The target was an ATP-dependent endonuclease from Pseudomonadota, or possibly a single domain of that enzyme. Its binding site comprised several largely hydrophobic β-strands and the surrounding helices and loops. The binder was a 64-residue minibinder with an N-terminal strand followed by two helices.

Target sequence: MPADFKCGSGVIAIKEDGVHIIAIGGTSFRRYLELARLLENRVAALRDNDGNYQQNCDERYADVICSRSRVFADRDNTRSTFEISLYQDNADLCDTLFRGPRRTLTVQEYMLANKAEAAFRLLQLHAGELTVPDYIQEALAWIRE

Starting binder sequence: MIVSLFSNSGGRELTPEEILYKYFLLLALVAKSPDPEIRRLARRILRWSRRALREIRREAARRR

Here is the predicted structure of the unmutated complex.
């Protein structure tokens, strides 16, 4: 099944048999929710809380959300990004993988400063062993209701 | 449909490479879905993504 792959604009989409998994940039997120509402698609939208779940995830999209769409993010404001949530839920694995004798950063700080390399290493070595953050599990359950 | 926004961590825009790697990592998490169709889709994409990631890293290494 060919995947529609587009970088540079912050849009990555893969489609198979009516299922779409799309990564988009921040400036497009509201527009995508607006279009999904008009097309009557069921949409689970995942994003970082950026330190303020209520403002950034609850209130920001209230005017474009419908019964078929829902925003999912970590409700713990101290877990402000995907990388922080993933680290905290997989700390032992990440510590083993990224701890180094000359590193001045904590493992969490290293992962935030080296997002692409950290993601690559986790994918390469431990993809099946990751604990899924709760907000992502919620989205996976909700999309199939 | 699952739509993911990888927001600007610390206020900066993510590079296309950062978006791509985070997307593939999200797919690894999606592969743990209780829905067998979603699992099969995610596993197929992950297999493809490993080849793509190796090519991206080979190209980056050449430029360094």
């Amino acid at each position: 099944m060919p995947a529609d792959f587009k970088c540079g604009s912050g849009v990555i989409a893969i489609k198979e048999d009516g299922v779409h998994i799309i990564a988009i940039g921040g400036t497009s997120f509201r527009r995508y929710l607006e279009l999904a509402r008009l097309l009557e698609n069921r949409v689970a939208a995942l994003r970082d809380n950026d330190g303020n779940y209520q403002q950034n995830c609850d209130e920001r999209y209230a005017d474009v959300i419908c019964s078929r769409s829902r925003v999912f993010a970590d409700r713990d404001n101290t877990r402000s990004t995907f990388e922080i949530s993933l680290y905290q839920d997989n700390a032992d694995l990440c510590d083993t993988l990224f701890r180094g004798p000359r590193r001045t950063l904590t493992v969490q700080e290293y992962m935030l400063a080296n997002k692409a390399e950290a993601a690559f290493r986790l994918l390469q070595l431990h993809a099946g062993e990751l604990t899924v953050p709760d907000y992502i599990q919620e989205a996976l359950a909700w999309i199939r209701e | 449909m699952i739509v993911s926004l990888f927001s600007n961590s610390g206020g900066r825009e993510l590079t296309p490479e950062e978006i791509l790697y985070k997307y593939f990592l999200l797919l690894a998490l999606v592969a743990k879905s209780p829905d067998p169709e979603i699992r099969r889709l995610a596993r197929r994409i992950l297999r493809w993504s490993r080849r793509a990631l190796r090519e991206i890293r080979r190209e980056a290494a050449r430029r360094r």

All structures and binding outcomes described here were predicted by computation, and none was measured. Each mutant was compared with the parent sequence, meaning the best design up to that point, and swaps were carried forward only where stated.

The first mutant, p.Ile2Val with p.Glu17Asp, was predicted to be neutral. Binder Ile2 had formed backbone hydrogen bonds with target His20 and Ile22, whereas Val2 bonded to target Arg42 and lay against His20, Tyr32 and Val43. Binder Glu17 had only grazed target Ala116, and the shorter aspartate had no consistent partner. The strand apparently traded one set of contacts for a comparable one.

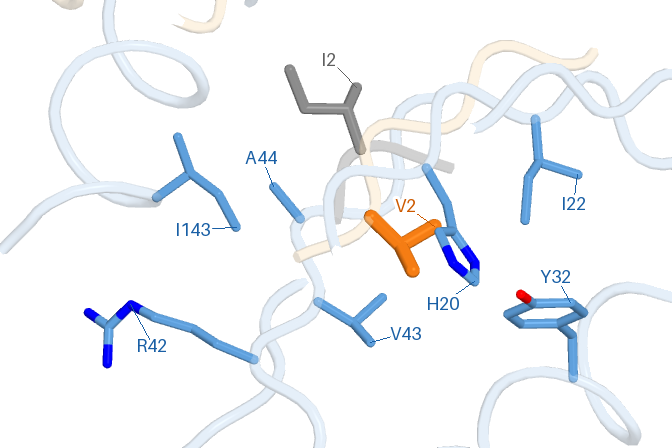
The p.Ile2Val swap near target His20, Ile22 and Arg42, with the old side chain in gray, the new one in orange and target residues in blue. Here and below, any dashes link polar atoms that lie close in one sampled model; the text follows the consensus of the predictions, so the two can differ.

The swap p.Ser7Asp was expected to leave affinity essentially unchanged. At the end of the binder strand, Ser7 had hydrogen-bonded to target Asp48 and Asp50. The aspartate, a poor match for those acidic groups, rested against target Gly25 instead, suggesting that the serine's bonds were dispensable.

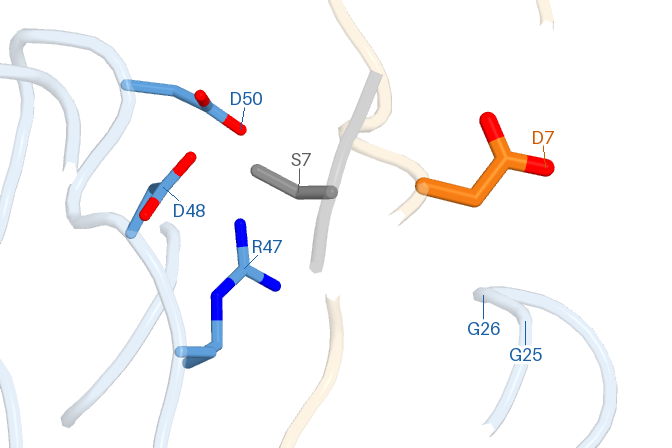
The p.Ser7Asp swap with target Gly25, Asp48 and Asp50.

A mutant combining p.Ser7Asp with p.Ile45Ala was predicted to bind more tightly and became the parent sequence. Binder Asp7 again left the target aspartates for Gly25, this time adding a hydrogen bond to the backbone of target Gly26. In the binder's second helix, Ala45 retained the isoleucine's contact with target Ile14. Since p.Ser7Asp alone had made little difference, the gain probably required the smaller residue at position 45, although that swap was not tested separately and its contacts offered no explanation.

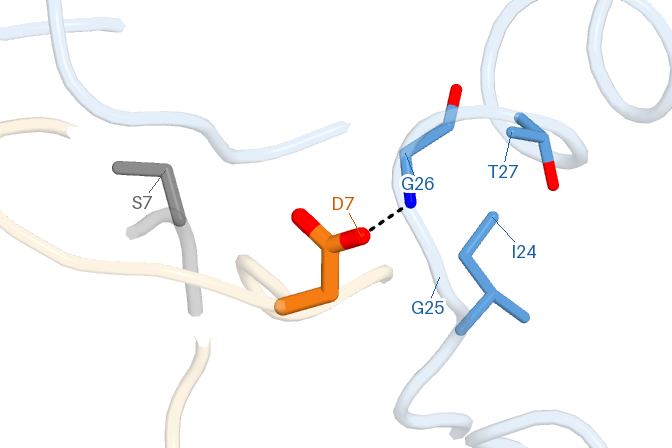
The p.Ser7Asp swap near target Gly25 and Gly26, with the old binder overlaid on the new pose.

Introducing p.Leu53Met was expected to enhance affinity greatly, and the swap was retained. Leu53, in the binder's second helix, had contacted target Phe120, while methionine reached both Phe120 and Leu123. Its longer, more flexible side chain probably covered this hydrophobic helix face more completely.

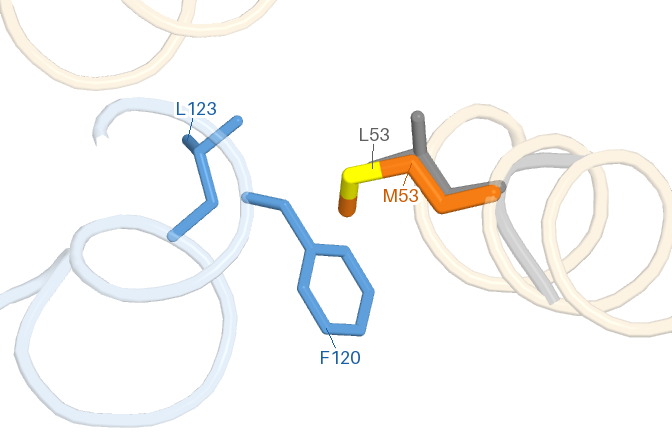
The p.Leu53Met swap with target Phe120 and Leu123.

The p.Lys32Ser mutant was a far poorer predicted binder. Lys32, at the end of the binder's first helix, had hydrogen-bonded to the backbone of target Gly128 and Leu130 while lying along Leu130 and Val132. Serine was probably too short to do the same, but the mutant could not be placed reliably on the target, so its contacts remained unknown.

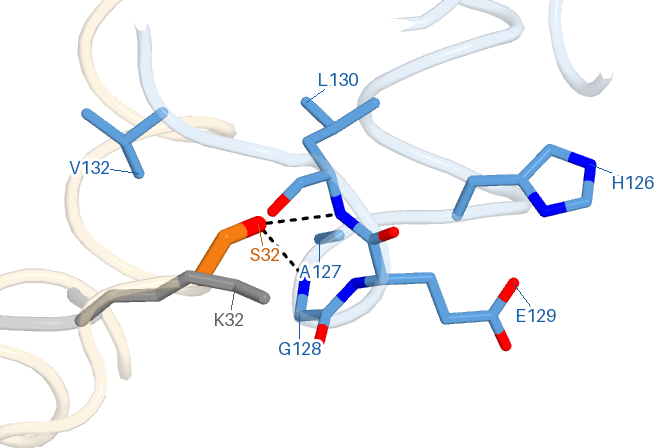
The p.Lys32Ser swap with target Gly128, Leu130 and Val132.

No appreciable change in binding was predicted for p.Asp7Asn. Binder Asp7 had touched target Gly25 and bonded to the Gly26 backbone, whereas asparagine simply rested against Gly26. Neither the charge nor that hydrogen bond appeared essential.

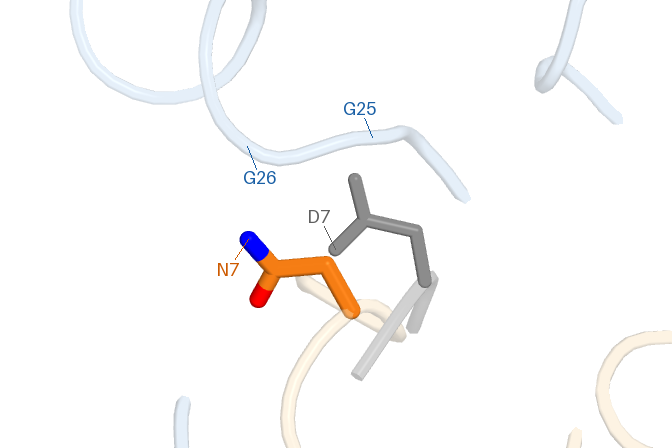
The p.Asp7Asn swap with target Gly25 and Gly26.

Together, p.Ser4Gly and p.Leu5Phe were predicted to impair binding. The binder strand slipped by one residue: Gly4 paired with target Ala44 and Leu46, and Phe5 took over the serine's backbone bonds to target Ile22 and Ile24. The ring met target Leu46 and Phe82, away from the leucine's site by Phe29 and Arg47. Either glycine's flexibility or phenylalanine's bulk could have been responsible.

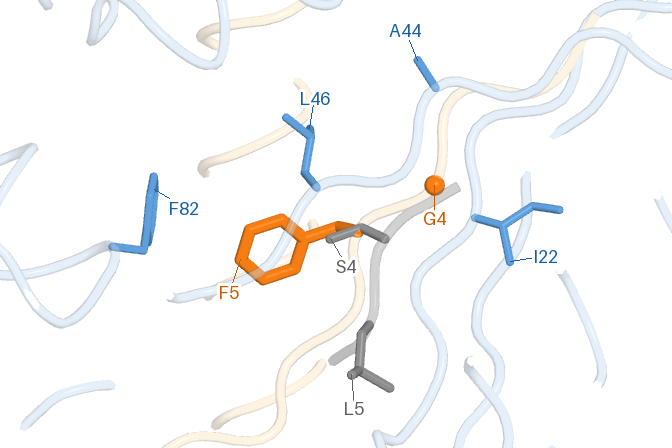
The p.Ser4Gly and p.Leu5Phe swaps near target Ile22, Ala44, Leu46 and Phe82, with the old binder overlaid on the new pose.

The mutant carrying p.Leu20Asn and p.Asp35Glu was predicted to bind much more weakly. Leu20, in the binder's first helix, had only brushed target Ile12, whereas asparagine placed a polar amide against the nonpolar target residues Cys7 and Ile12. In the loop between the binder helices, Glu35 still touched target Arg144 but lacked the aspartate's salt bridge. Both changes were plausible costs, and their shares could not be separated.

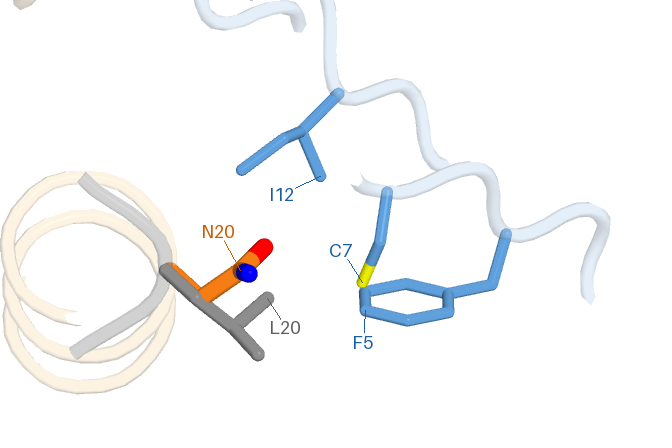
The p.Leu20Asn swap with target Phe5, Cys7 and Ile12.

Pairing p.Phe24Leu with p.Lys32Leu, both in the first helix, was expected to reduce affinity sharply. Binder Leu24 kept the phenylalanine's contact with target Leu123. Binder Leu32 still lay against target Leu130 and Val132, but its side chain could not hydrogen-bond to the backbone of Gly128 and Leu130. Taken with p.Lys32Ser, this pointed to a need for the lysine's amino group, although loss of the aromatic ring may also have contributed.

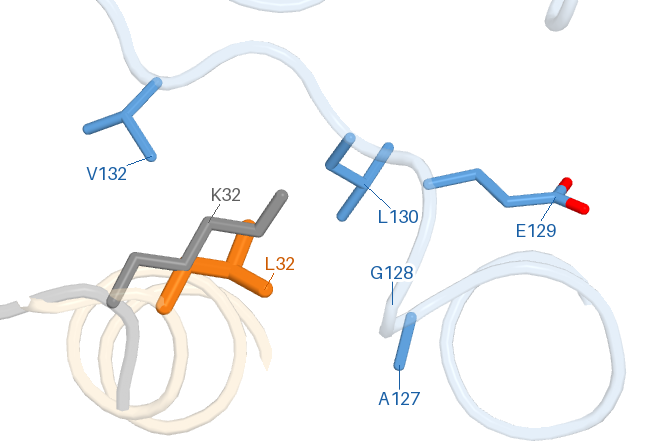
The p.Lys32Leu swap with target Gly128, Leu130 and Val132.

The swap p.Leu5Pro was predicted to be deleterious. Proline preserved the leucine's contacts with target Phe29 and Arg47 but lost those with Gly25 and Gly26, along with the backbone bond to Leu46. This was consistent with proline's lack of an amide hydrogen, which limits strand pairing.

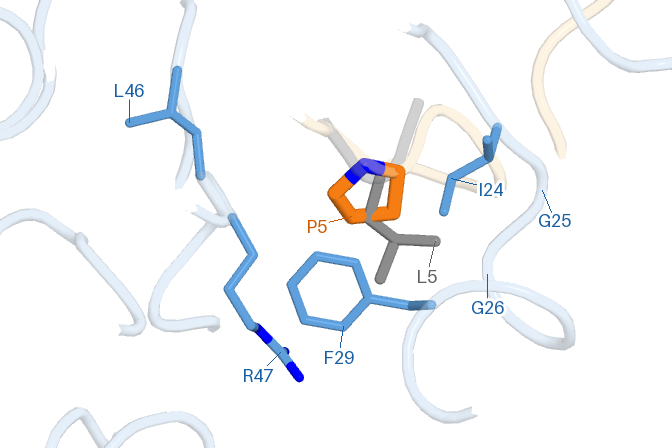
The p.Leu5Pro swap with target Phe29, Leu46 and Arg47.

With p.Leu25Trp and p.Val30Trp, the design was predicted to bind far more weakly. In the binder's first helix, Leu25 had nestled among target Phe82, Leu86, Ala119, Leu122 and Leu123, and Val30 had met target Leu140. One or both indole rings may have been too large to fit, but no dependable model of the complex emerged to confirm this.

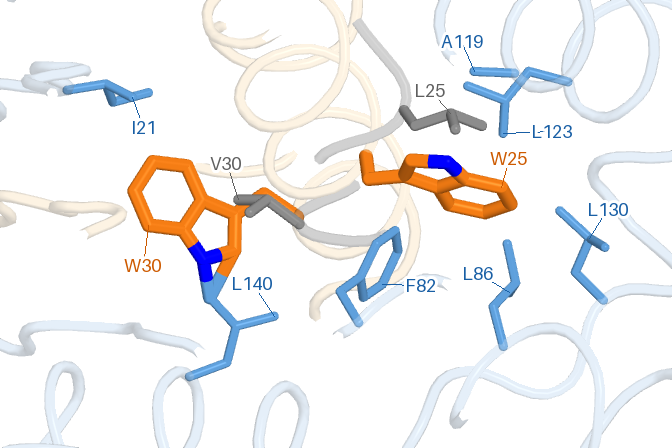
The p.Leu25Trp and p.Val30Trp swaps with target Phe82, Leu86, Leu123 and Leu140.

On its own, p.Leu5Phe gave a poorer predicted binder. Phenylalanine kept the leucine's backbone bond to target Leu46 and its contacts with Gly26, Phe29 and Arg47, losing only Gly25. The rigid ring may have fitted less well, though so small a change in contacts did not fully explain the result.

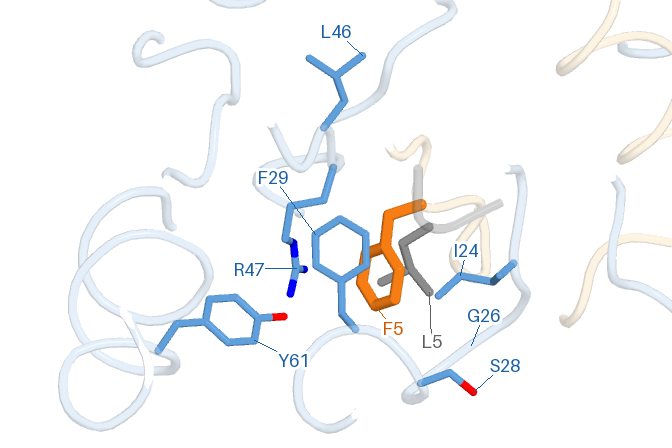
The p.Leu5Phe swap with target Gly26, Phe29 and Arg47.

The swap p.Ser4Ile was predicted to improve binding and joined the parent sequence. Binder Ser4 had paired with target Ile22 and Ile24, whereas Ile4 paired with His20 and Ile22, reflecting a two-residue shift in strand register. This moved binder Leu5 into a hydrophobic pocket formed by target Ile22, Ile24, Phe29, Tyr32, Val43 and Ala45, and brought binder Ile2 against target Val19, Ile143 and Arg144. The benefit probably arose from this realignment and from isoleucine's preference for β-strands, since its own contacts were through the backbone.

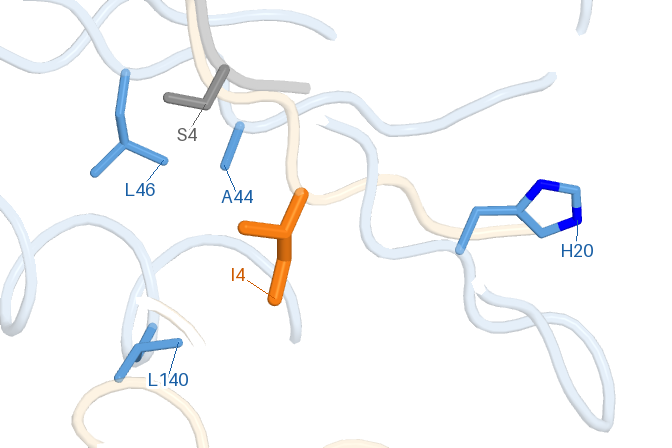
The p.Ser4Ile swap near target His20, Ala44 and Leu46, with the old binder overlaid on the new pose.

In this new background, p.Leu5Pro was predicted to be strongly deleterious. Binder Leu5 had filled the pocket and paired with target Ala44 and Leu46, but proline made only glancing contact with target Ile24, and the binder shifted on the target. The penalty probably exceeded the earlier one because position 5 had become central to the strand interface.

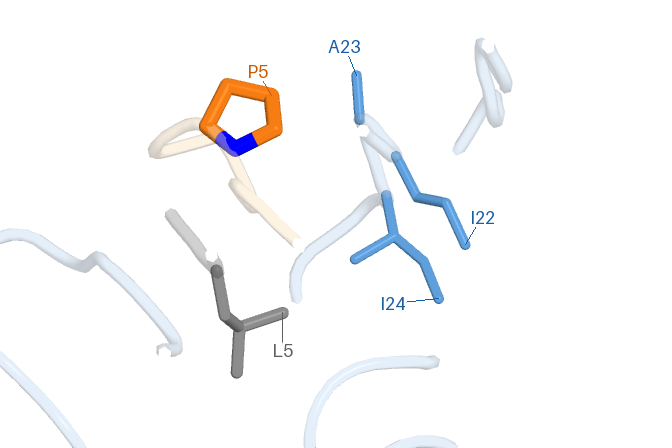
The p.Leu5Pro swap near target Ile22, Ala23 and Ile24, with the old binder overlaid on the new pose.

The combination of p.Ile2Val and p.Leu27His was expected to reduce affinity. Binder Val2 kept the backbone bonds to target Gly18 and His20 but no longer reached Arg144. In the first helix, binder Leu27 had touched target Ile21, and histidine met both Ile14 and Ile21. A polar ring on this aliphatic surface was a plausible cause, but the valine could not be excluded, because its earlier neutral showing came in another register.

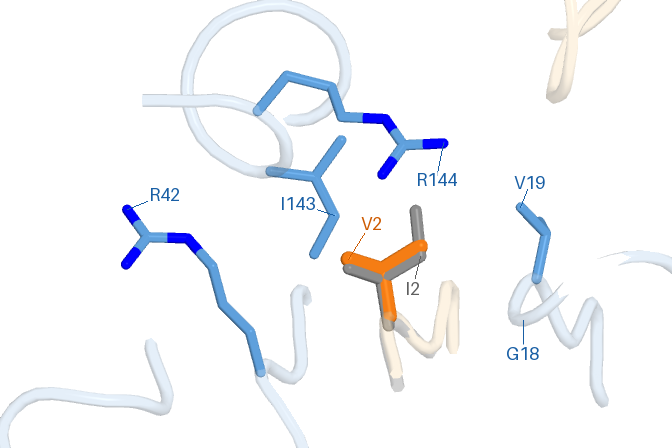
The p.Ile2Val swap with target Val19, Ile143 and Arg144.

The p.Tyr23Phe mutant was predicted to bind about as well as the parent sequence. Removing the hydroxyl from this first-helix residue eliminated a hydrogen bond to the backbone of target Ile21. The ring remained against target Ile12, Ile21 and Ala23 and exchanged Phe5 for Ile14, suggesting that hydrophobic packing sufficed here.

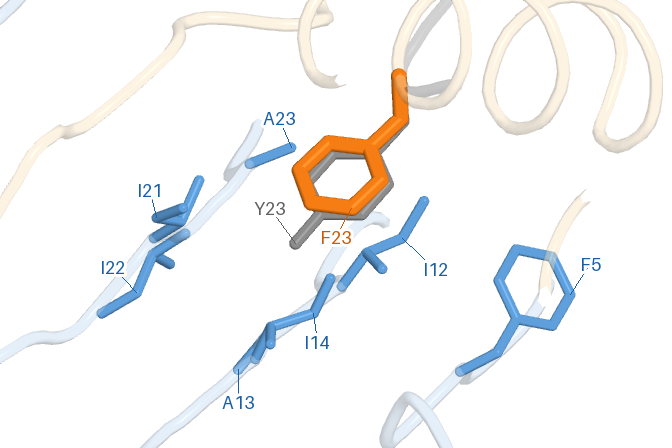
The p.Tyr23Phe swap with target Ile12, Ile14, Ile21 and Ala23.

The loop swap p.Asp35Ser was predicted to be neutral. Serine stayed in contact with target Arg144 without the aspartate's salt bridge. That bridge therefore seemed dispensable, which made p.Leu20Asn the likelier source of the earlier loss, although a specific cost of glutamate at position 35 remained possible.

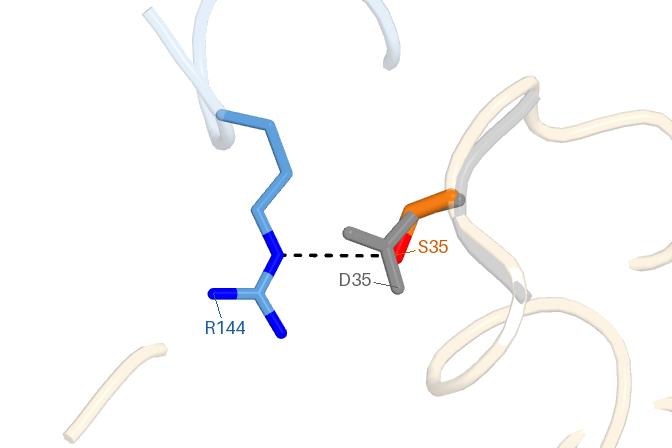
The p.Asp35Ser swap with target Arg144.

Combining p.Ile4Lys with p.Leu20Asp produced a much poorer predicted binder. The binder shifted, and Lys4 abandoned the isoleucine's pairing with target His20 and Ile22 to sit by Gly26, Phe29 and the like-charged Arg47. Binder Asp20 replaced a marginal contact with target Ile12 by touching Cys7 and bonding to the Gly8 backbone. Binder Asp7 also approached target Asp50, so charge repulsion and the lost register may both have contributed, with neither swap isolated as the cause.

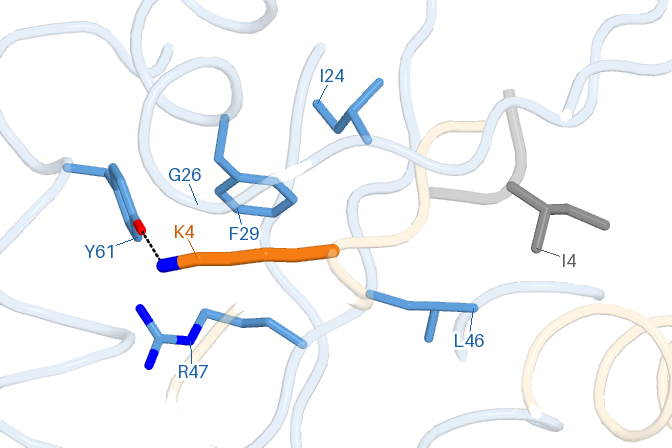
The p.Ile4Lys swap near target Gly26, Phe29 and Arg47, with the old binder overlaid on the new pose.

The swap p.Leu5Gln was predicted to impair binding severely. Whereas leucine had occupied the hydrophobic pocket, glutamine lay by target Gly26, Phe29 and Arg47, and binder Ile2 lost its hold on target Gly18 and Val19. The strand appeared to have returned to its earlier register, probably because burying a polar amide in the pocket was unfavorable.

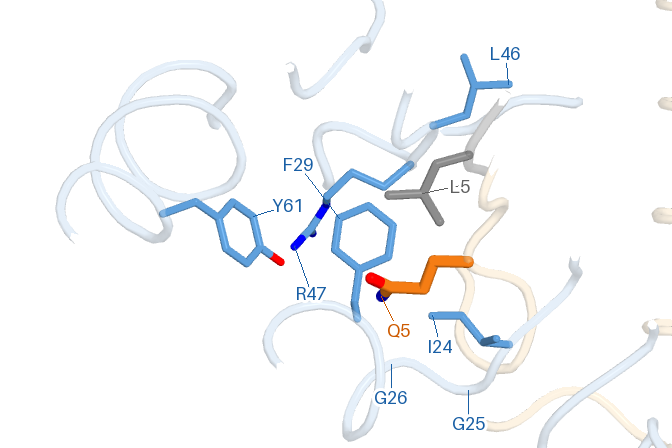
The p.Leu5Gln swap near target Gly26, Phe29 and Arg47, with the old binder overlaid on the new pose.

The best design overall carried p.Ser4Ile, p.Ser7Asp, p.Ile45Ala and p.Leu53Met. It was predicted to bind far more tightly than the starting design, and its interface was modelled with confidence.

Final binder sequence: MIVILFDNSGGRELTPEEILYKYFLLLALVAKSPDPEIRRLARRALRWSRRAMREIRREAARRR

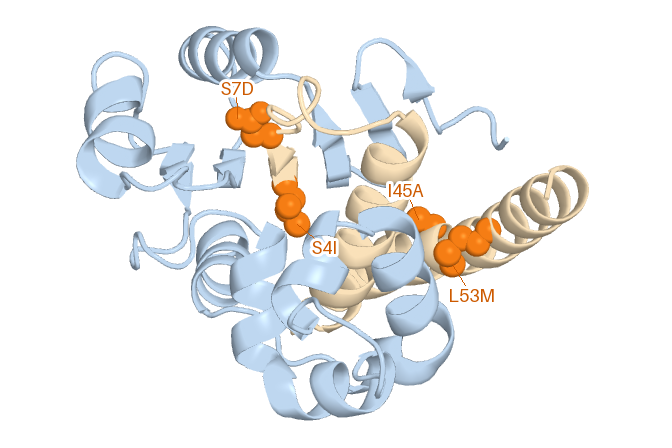
The final complex, with the target in pale blue, the binder in pale orange and side chains that differ from the start as orange spheres.

Overall, the predictions favored a binder strand paired with two target strands, along His20 to Ile24 and Arg42 to Leu46. The preferred register came with isoleucine at binder position 4 and placed Leu5 in the pocket by target Phe29 and Tyr32. In the binder's first helix, they favored medium-sized aliphatic residues at positions 25 and 30, and a lysine at 32 able to reach the backbone of target Gly128 and Leu130. In the second helix, they favored methionine at 53 against target Phe120 and Leu123, and probably a small residue at 45. Binder positions 7 and 35 tolerated other small polar residues, and position 23 accepted either tyrosine or phenylalanine. The predictions argued against proline, glutamine or phenylalanine at position 5 and against serine at 32. On the less certain evidence of paired swaps, they also disfavored glycine or lysine at 4, polar residues at 20 and 27, tryptophan at 25 and 30, and leucine at 32.